# Minibinder design review: a cupin domain-containing protein

The target is a cupin domain-containing protein from Pseudomonadota.

Target sequence: MAGTVNWQTSGVKVVRAHSIQSAMLGPTGMGRATAFDFAGTGGRETWIGAVTLQPGWKTGAHHHGRHEVAVYVVKGRGQIRWGERLEFASEVNPGDFAYFAPYVPHQELNLSNDATLDFVVVRSDNERIAIDLDVVPAEQSGKS

Starting minibinder: SLKRIQISELFNFIKEGYNQTDKKKVEEKVSKVRKFLADAYGADALLDLEVDKGIAYLTAQKKNKIYYFKVDTKKEELKLLRVR

All structures and binding outcomes here are computed predictions, and none comes from an assay.

## 1. Binder position 50

This variant puts arginine in place of Glu50, a strand residue that forms a salt bridge with target Arg128, touches Ala130 and lies near Asp132. The substitution is predicted to be deleterious. The complex cannot be modelled reliably, but repulsion from Arg128 plausibly outweighs any attraction to Asp132.

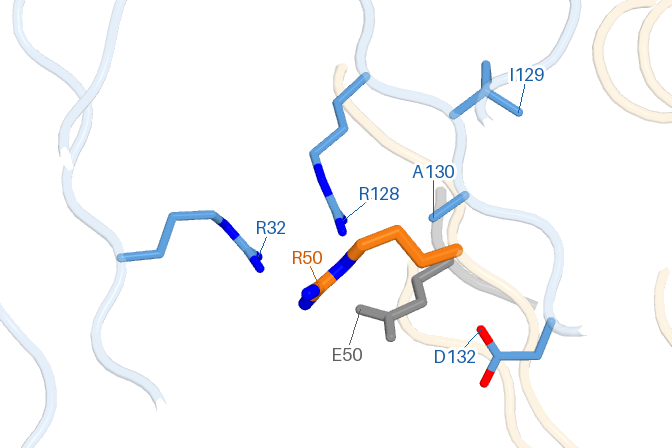
Arginine (orange) in place of Glu50 (gray), overlaid on the earlier pose, with target Arg128, Ala130 and Asp132 in blue. Here and below, any dashes link polar atoms that lie close in one sampled model; only those that persist from model to model count as bonds in the text.

## 2. Binder position 27

Threonine goes in place of Glu27, which hydrogen-bonds to target Tyr103 from the binder's second helix. Predicted binding is greatly reduced. The binder's placement becomes uncertain; threonine lacks glutamate's reach and charge, and either could matter.

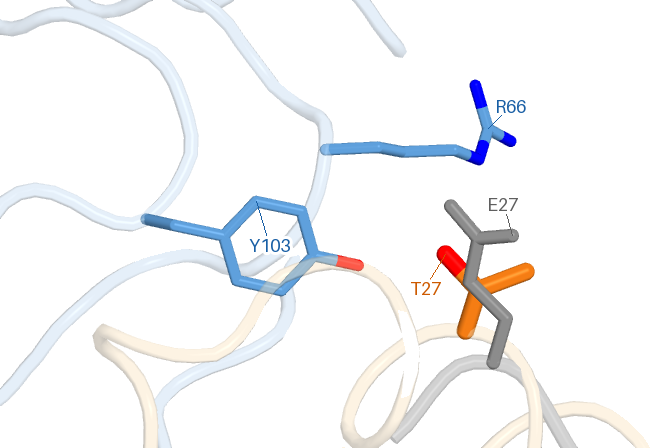
Threonine in place of Glu27, overlaid on the earlier pose beside target Arg66 and Tyr103.

## 3. Binder position 27

Glutamine in place of Glu27 offers target Tyr103 a neutral partner of similar size. This is computed to be strongly unfavorable, and no dependable complex emerges. Since glutamine can still hydrogen-bond, the negative charge probably matters, perhaps because target Arg66 is nearby.

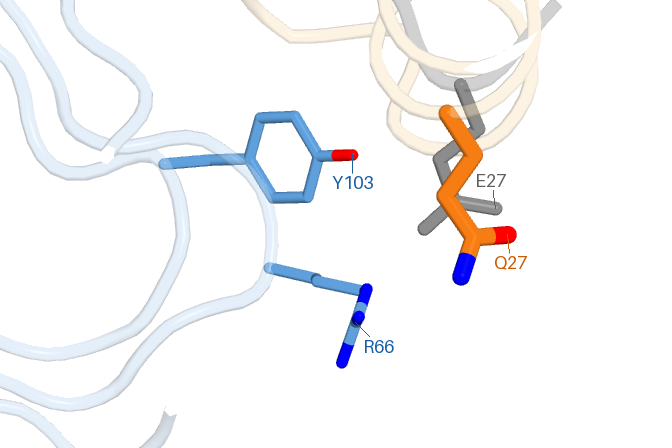
Glutamine in place of Glu27, superimposed on the earlier pose with target Arg66 and Tyr103.

## 4. Binder position 27

Phenylalanine in place of Glu27 exchanges the group that bonds to target Tyr103 for an aromatic ring. Predicted binding is sharply reduced, and the binding mode is unresolved. All three replacements remove the carboxylate, the simplest explanation for their shared outcome. The starting design remains the running best.

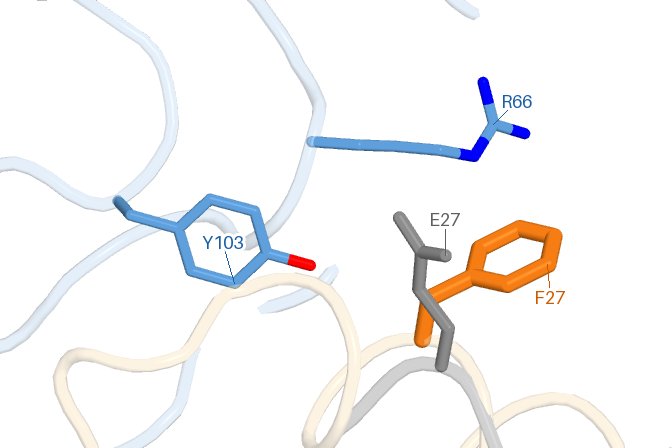
Phenylalanine in place of Glu27, set on the earlier pose near target Arg66 and Tyr103.

## 5. Binder position 23

Proline goes in place of Lys23, which rests against target Tyr103 and hydrogen-bonds to it through the backbone. The substitution is predicted to be beneficial and joins the running best. Pro23 keeps the packing without the hydrogen bond, and binder Glu50 gains a salt bridge with target Arg32. Proline often suits the start of a helix and may steady this one against the tyrosine.

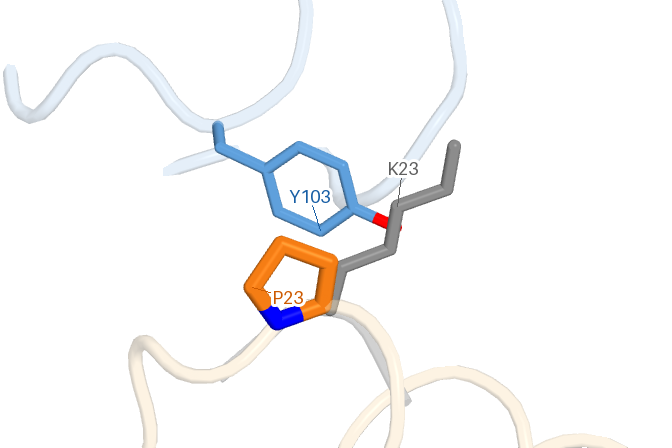
Proline in place of Lys23, beside target Tyr103.

## 6. Binder position 45

This variant has arginine in place of Ala45, a strand residue with no consistent target contact. Predicted binding is improved, and Arg45 is carried forward. It only grazes target Arg44 and Asn126, so the contacts do not explain the gain.

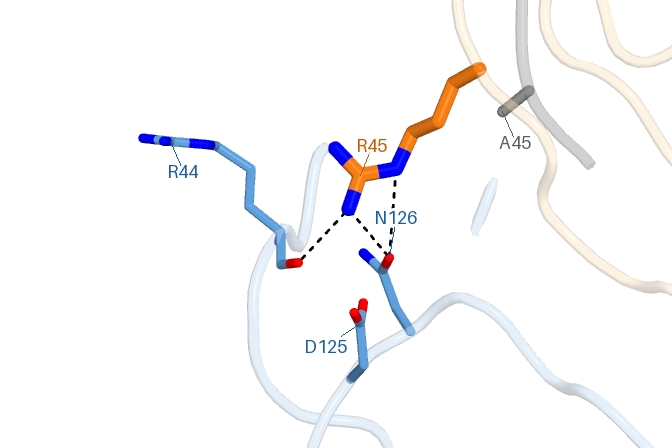
Arginine in place of Ala45, with target Arg44, Asp125 and Asn126.

## 7. Binder positions 17 and 47

Phenylalanine goes in place of Gly17, which brushes target Ile131, and methionine in place of Leu47, whose backbone pairs with that of target Arg128. Together they are computed to be highly unfavorable. Phe17 sits against Ile131 and Met47 keeps the pairing, but binder Val26 loses target His63 and binder Ile66 loses target Ala39. The bulky ring may shift the binder, although neither substitution is tested alone.

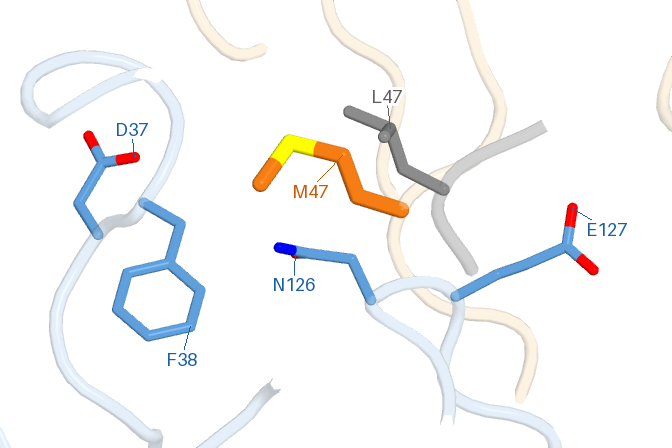
Methionine in place of Leu47, with target Asp37, Phe38, Asn126 and Glu127.

## 8. Binder position 51

Tyrosine goes in place of Val51, which contacts target Ile131 and makes backbone hydrogen bonds with Ala130 and Asp132. The change is predicted to be strongly deleterious. Tyr51 retains only the pairing with Ala130, while binder Leu47 picks up target Phe38. The ring is probably too large for valine's space and pries the paired strands apart.

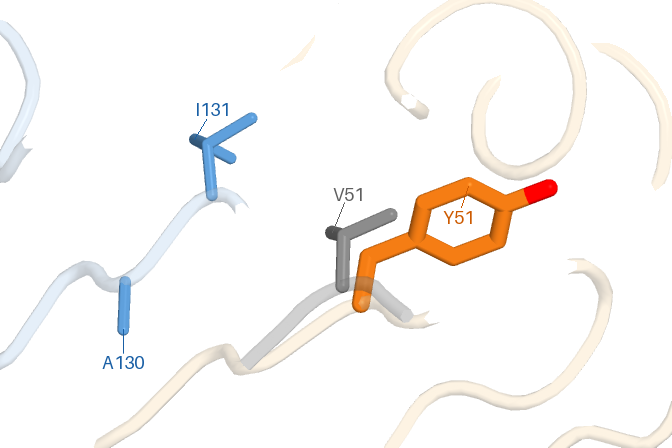
Tyrosine in place of Val51, next to target Ala130 and Ile131.

## 9. Binder position 48

Here tryptophan stands in place of Asp48, which lies against target Arg128 and forms a salt bridge with it. There is a large reduction in predicted binding. Trp48 still touches the arginine, suggesting that packing cannot make up for the lost charge pair.

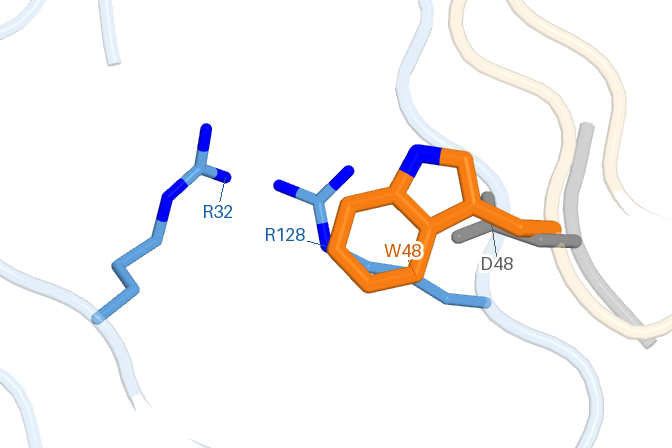
Tryptophan in place of Asp48, with target Arg32 and Arg128.

## 10. Binder positions 17 and 47

Leucine in place of Gly17 comes with lysine in place of Leu47; the old residues offer a faint contact with target Ile131 and backbone pairing with Arg128, respectively. The combination is computed to be favorable and becomes the running best.

Leu17 meets Ile131, while Lys47 keeps the pairing and adds a salt bridge with target Asp37. Binder Thr21 gains target Leu133, and binder Tyr18 loses target Asp134. The hydrophobic contact, the new charge pair or both could account for the gain.

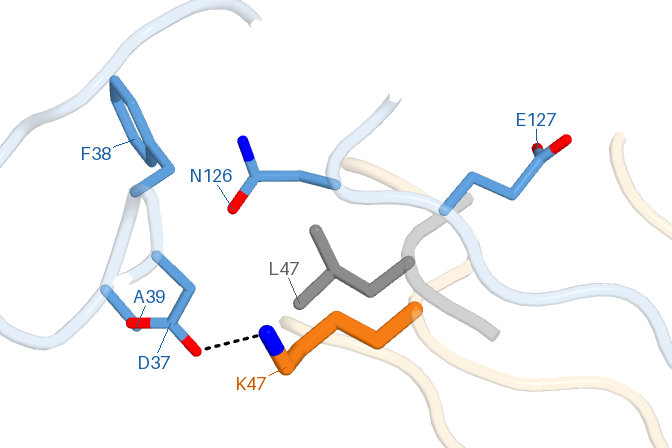
Lysine in place of Leu47, near target Asp37, Phe38 and Ala39.

## 11. Binder position 30

Arginine goes in place of Val30, a helix residue in contact with target Ile129. Predicted binding is much reduced. Arg30 keeps that contact and forms a salt bridge with target Glu127, but comes close to target Arg66. Binder Thr21 and Val26 also lose target Leu133 and His63, respectively. Extra bulk and charge repulsion likely cost more than the bridge returns.

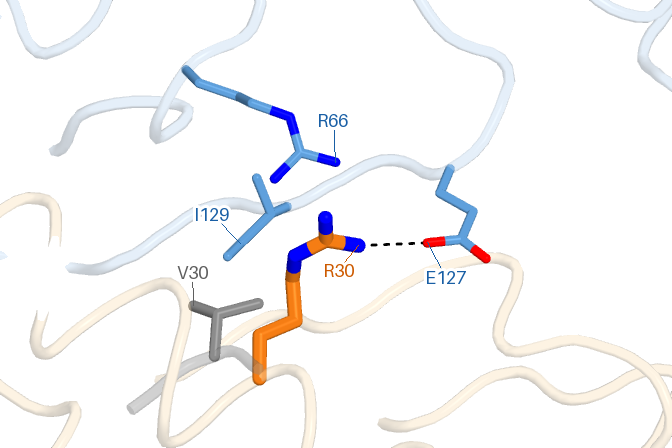
Arginine in place of Val30, among target Arg66, Glu127 and Ile129.

## 12. Binder position 34

This variant puts methionine in place of Arg34, which forms a salt bridge with target Glu127 while lying near target Arg66. It is predicted to be highly deleterious. Met34 makes no lasting target contact, and binder Leu46 also parts from Glu127. The bridge appears well worth the nearby like charge.

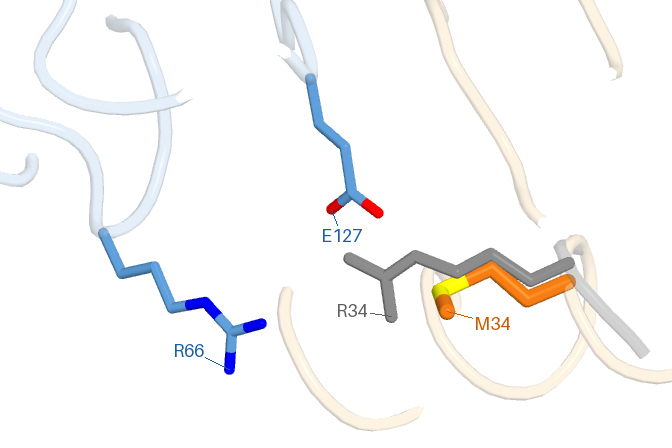
Methionine in place of Arg34, with target Arg66 and Glu127.

## 13. Binder positions 26 and 52

Methionine goes in place of Val26, which touches target His63 and Tyr103, and lysine in place of Asp52, which sits against the similarly charged target Asp132. The pair is predicted to be roughly neutral, so the running best stands.

Met26 keeps valine's contacts and reaches target Ile131, and Lys52 forms a salt bridge with Asp132. Binder Tyr18 regains target Asp134, while binder Thr21 loses target Leu133. From this variant alone, the effects could be small or could cancel.

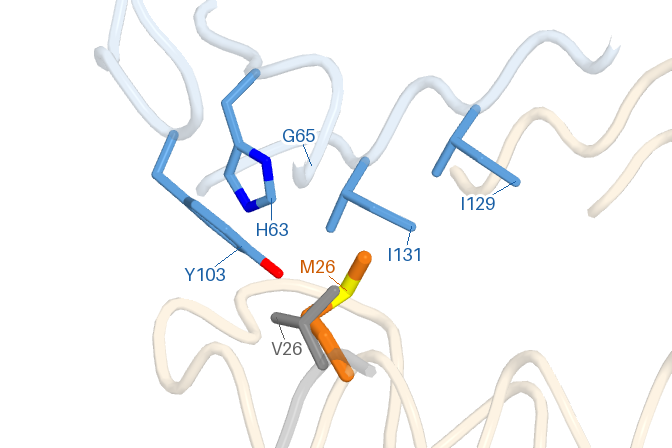
Methionine in place of Val26, with target His63, Tyr103 and Ile131.

## 14. Binder position 34

Tyrosine goes in place of Arg34, the salt-bridge partner of target Glu127. The result is computed to be very unfavorable. Tyr34 finds no stable partner, and binder Val30 loses target Ile129. As with methionine, removing the positive charge seems to loosen neighboring contacts too.

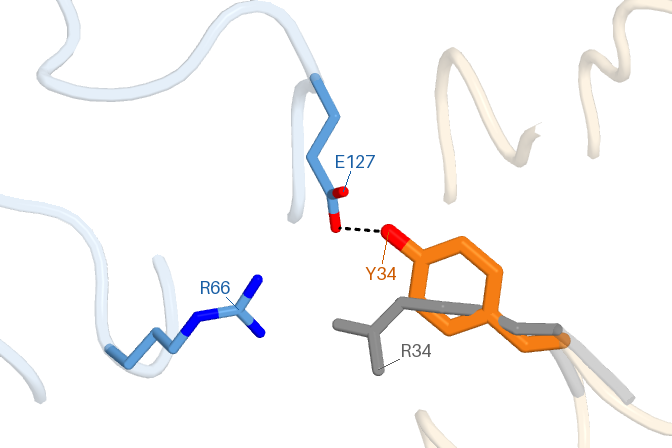
Tyrosine in place of Arg34, with target Arg66 and Glu127.

## 15. Binder position 52

Lysine in place of Asp52 is now the only substitution, reversing the charge that lies against target Asp132. Predicted binding is improved, and the variant becomes the running best.

Lys52 forms a salt bridge with Asp132, and binder Glu50 no longer sits close to that acid. Binder Tyr18 regains target Asp134, and target Ile131 gains binder Val26 while losing Leu17. Turning repulsion into attraction is the likely benefit, which suggests that Met26 offsets it in variant 13.

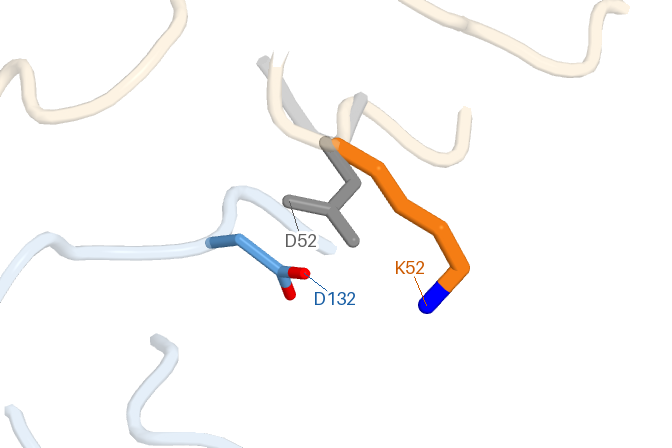
Lysine in place of Asp52, beside target Asp132.

## 16. Binder positions 46 and 48

Tyrosine goes in place of both Leu46, which touches target Glu127, and Asp48, which forms a salt bridge with target Arg128. Predicted binding is severely reduced, and neither is kept.

Each tyrosine touches its predecessor's partner, but the bridge is gone, as are those from binder Glu27 to target Arg66 and binder Lys47 to target Asp37. Target Ile131 trades binder Val26 for Leu17. Losing the acid at 48 is a plausible cause, consistent with variant 9, though Tyr46 may contribute.

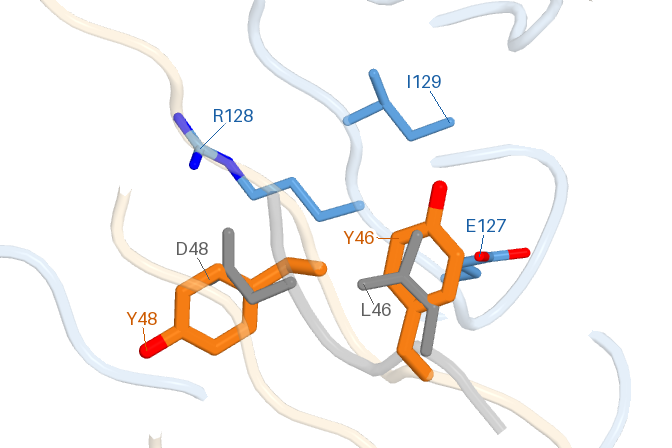
Tyrosines in place of Leu46 and Asp48, along target Glu127, Arg128 and Ile129.

## The best design and what the target favors

The best design overall is variant 15: SLKRIQISELFNFIKELYNQTDPKKVEEKVSKVRKFLADAYGADRLKDLEVKKGIAYLTAQKKNKIYYFKVDTKKEELKLLRVR

It differs from the start by Leu17, Pro23, Arg45, Lys47 and Lys52. Its predicted binding is greatly improved over the start, and its interface is modelled with confidence.

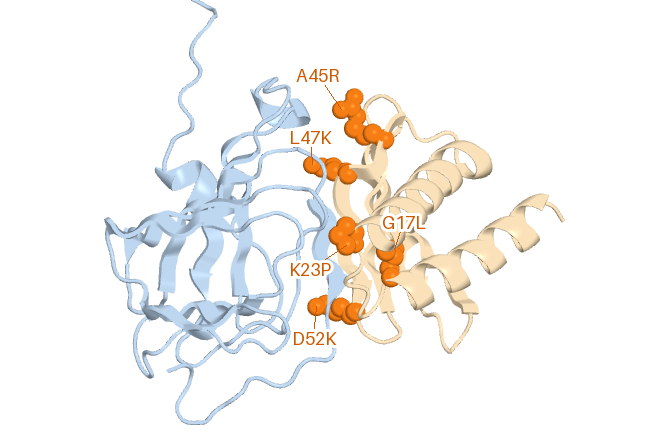
The final complex, with the target pale blue, the binder pale orange and the side chains that differ from the start as orange spheres.

The predictions favor a binder strand whose backbone at 47, 49 and 51 pairs with target Arg128, Ala130 and Asp132, with binder loop residues 18 to 21 reaching target His63 and Asp132 to Asp134. Around that frame they favor complementary charges: acids at 48 and 50 for target Arg128, glutamate at 27 for Arg66 and Tyr103, arginine at 34 for Glu127, and lysine at 52 for Asp132. Lysine at 47, facing target Asp37, is supported only together with Leu17. Proline at 23 and arginine at 45 are also favored, the latter for unclear reasons.

Modest aliphatic side chains at binder positions 26, 30, 49 and 51 cover target Ile129 and Ile131 in the model. The predictions argue against tyrosine at 51, arginine at 30, and giving up the charge at 27, 34, 48 or 50, even when the replacement still touches the target.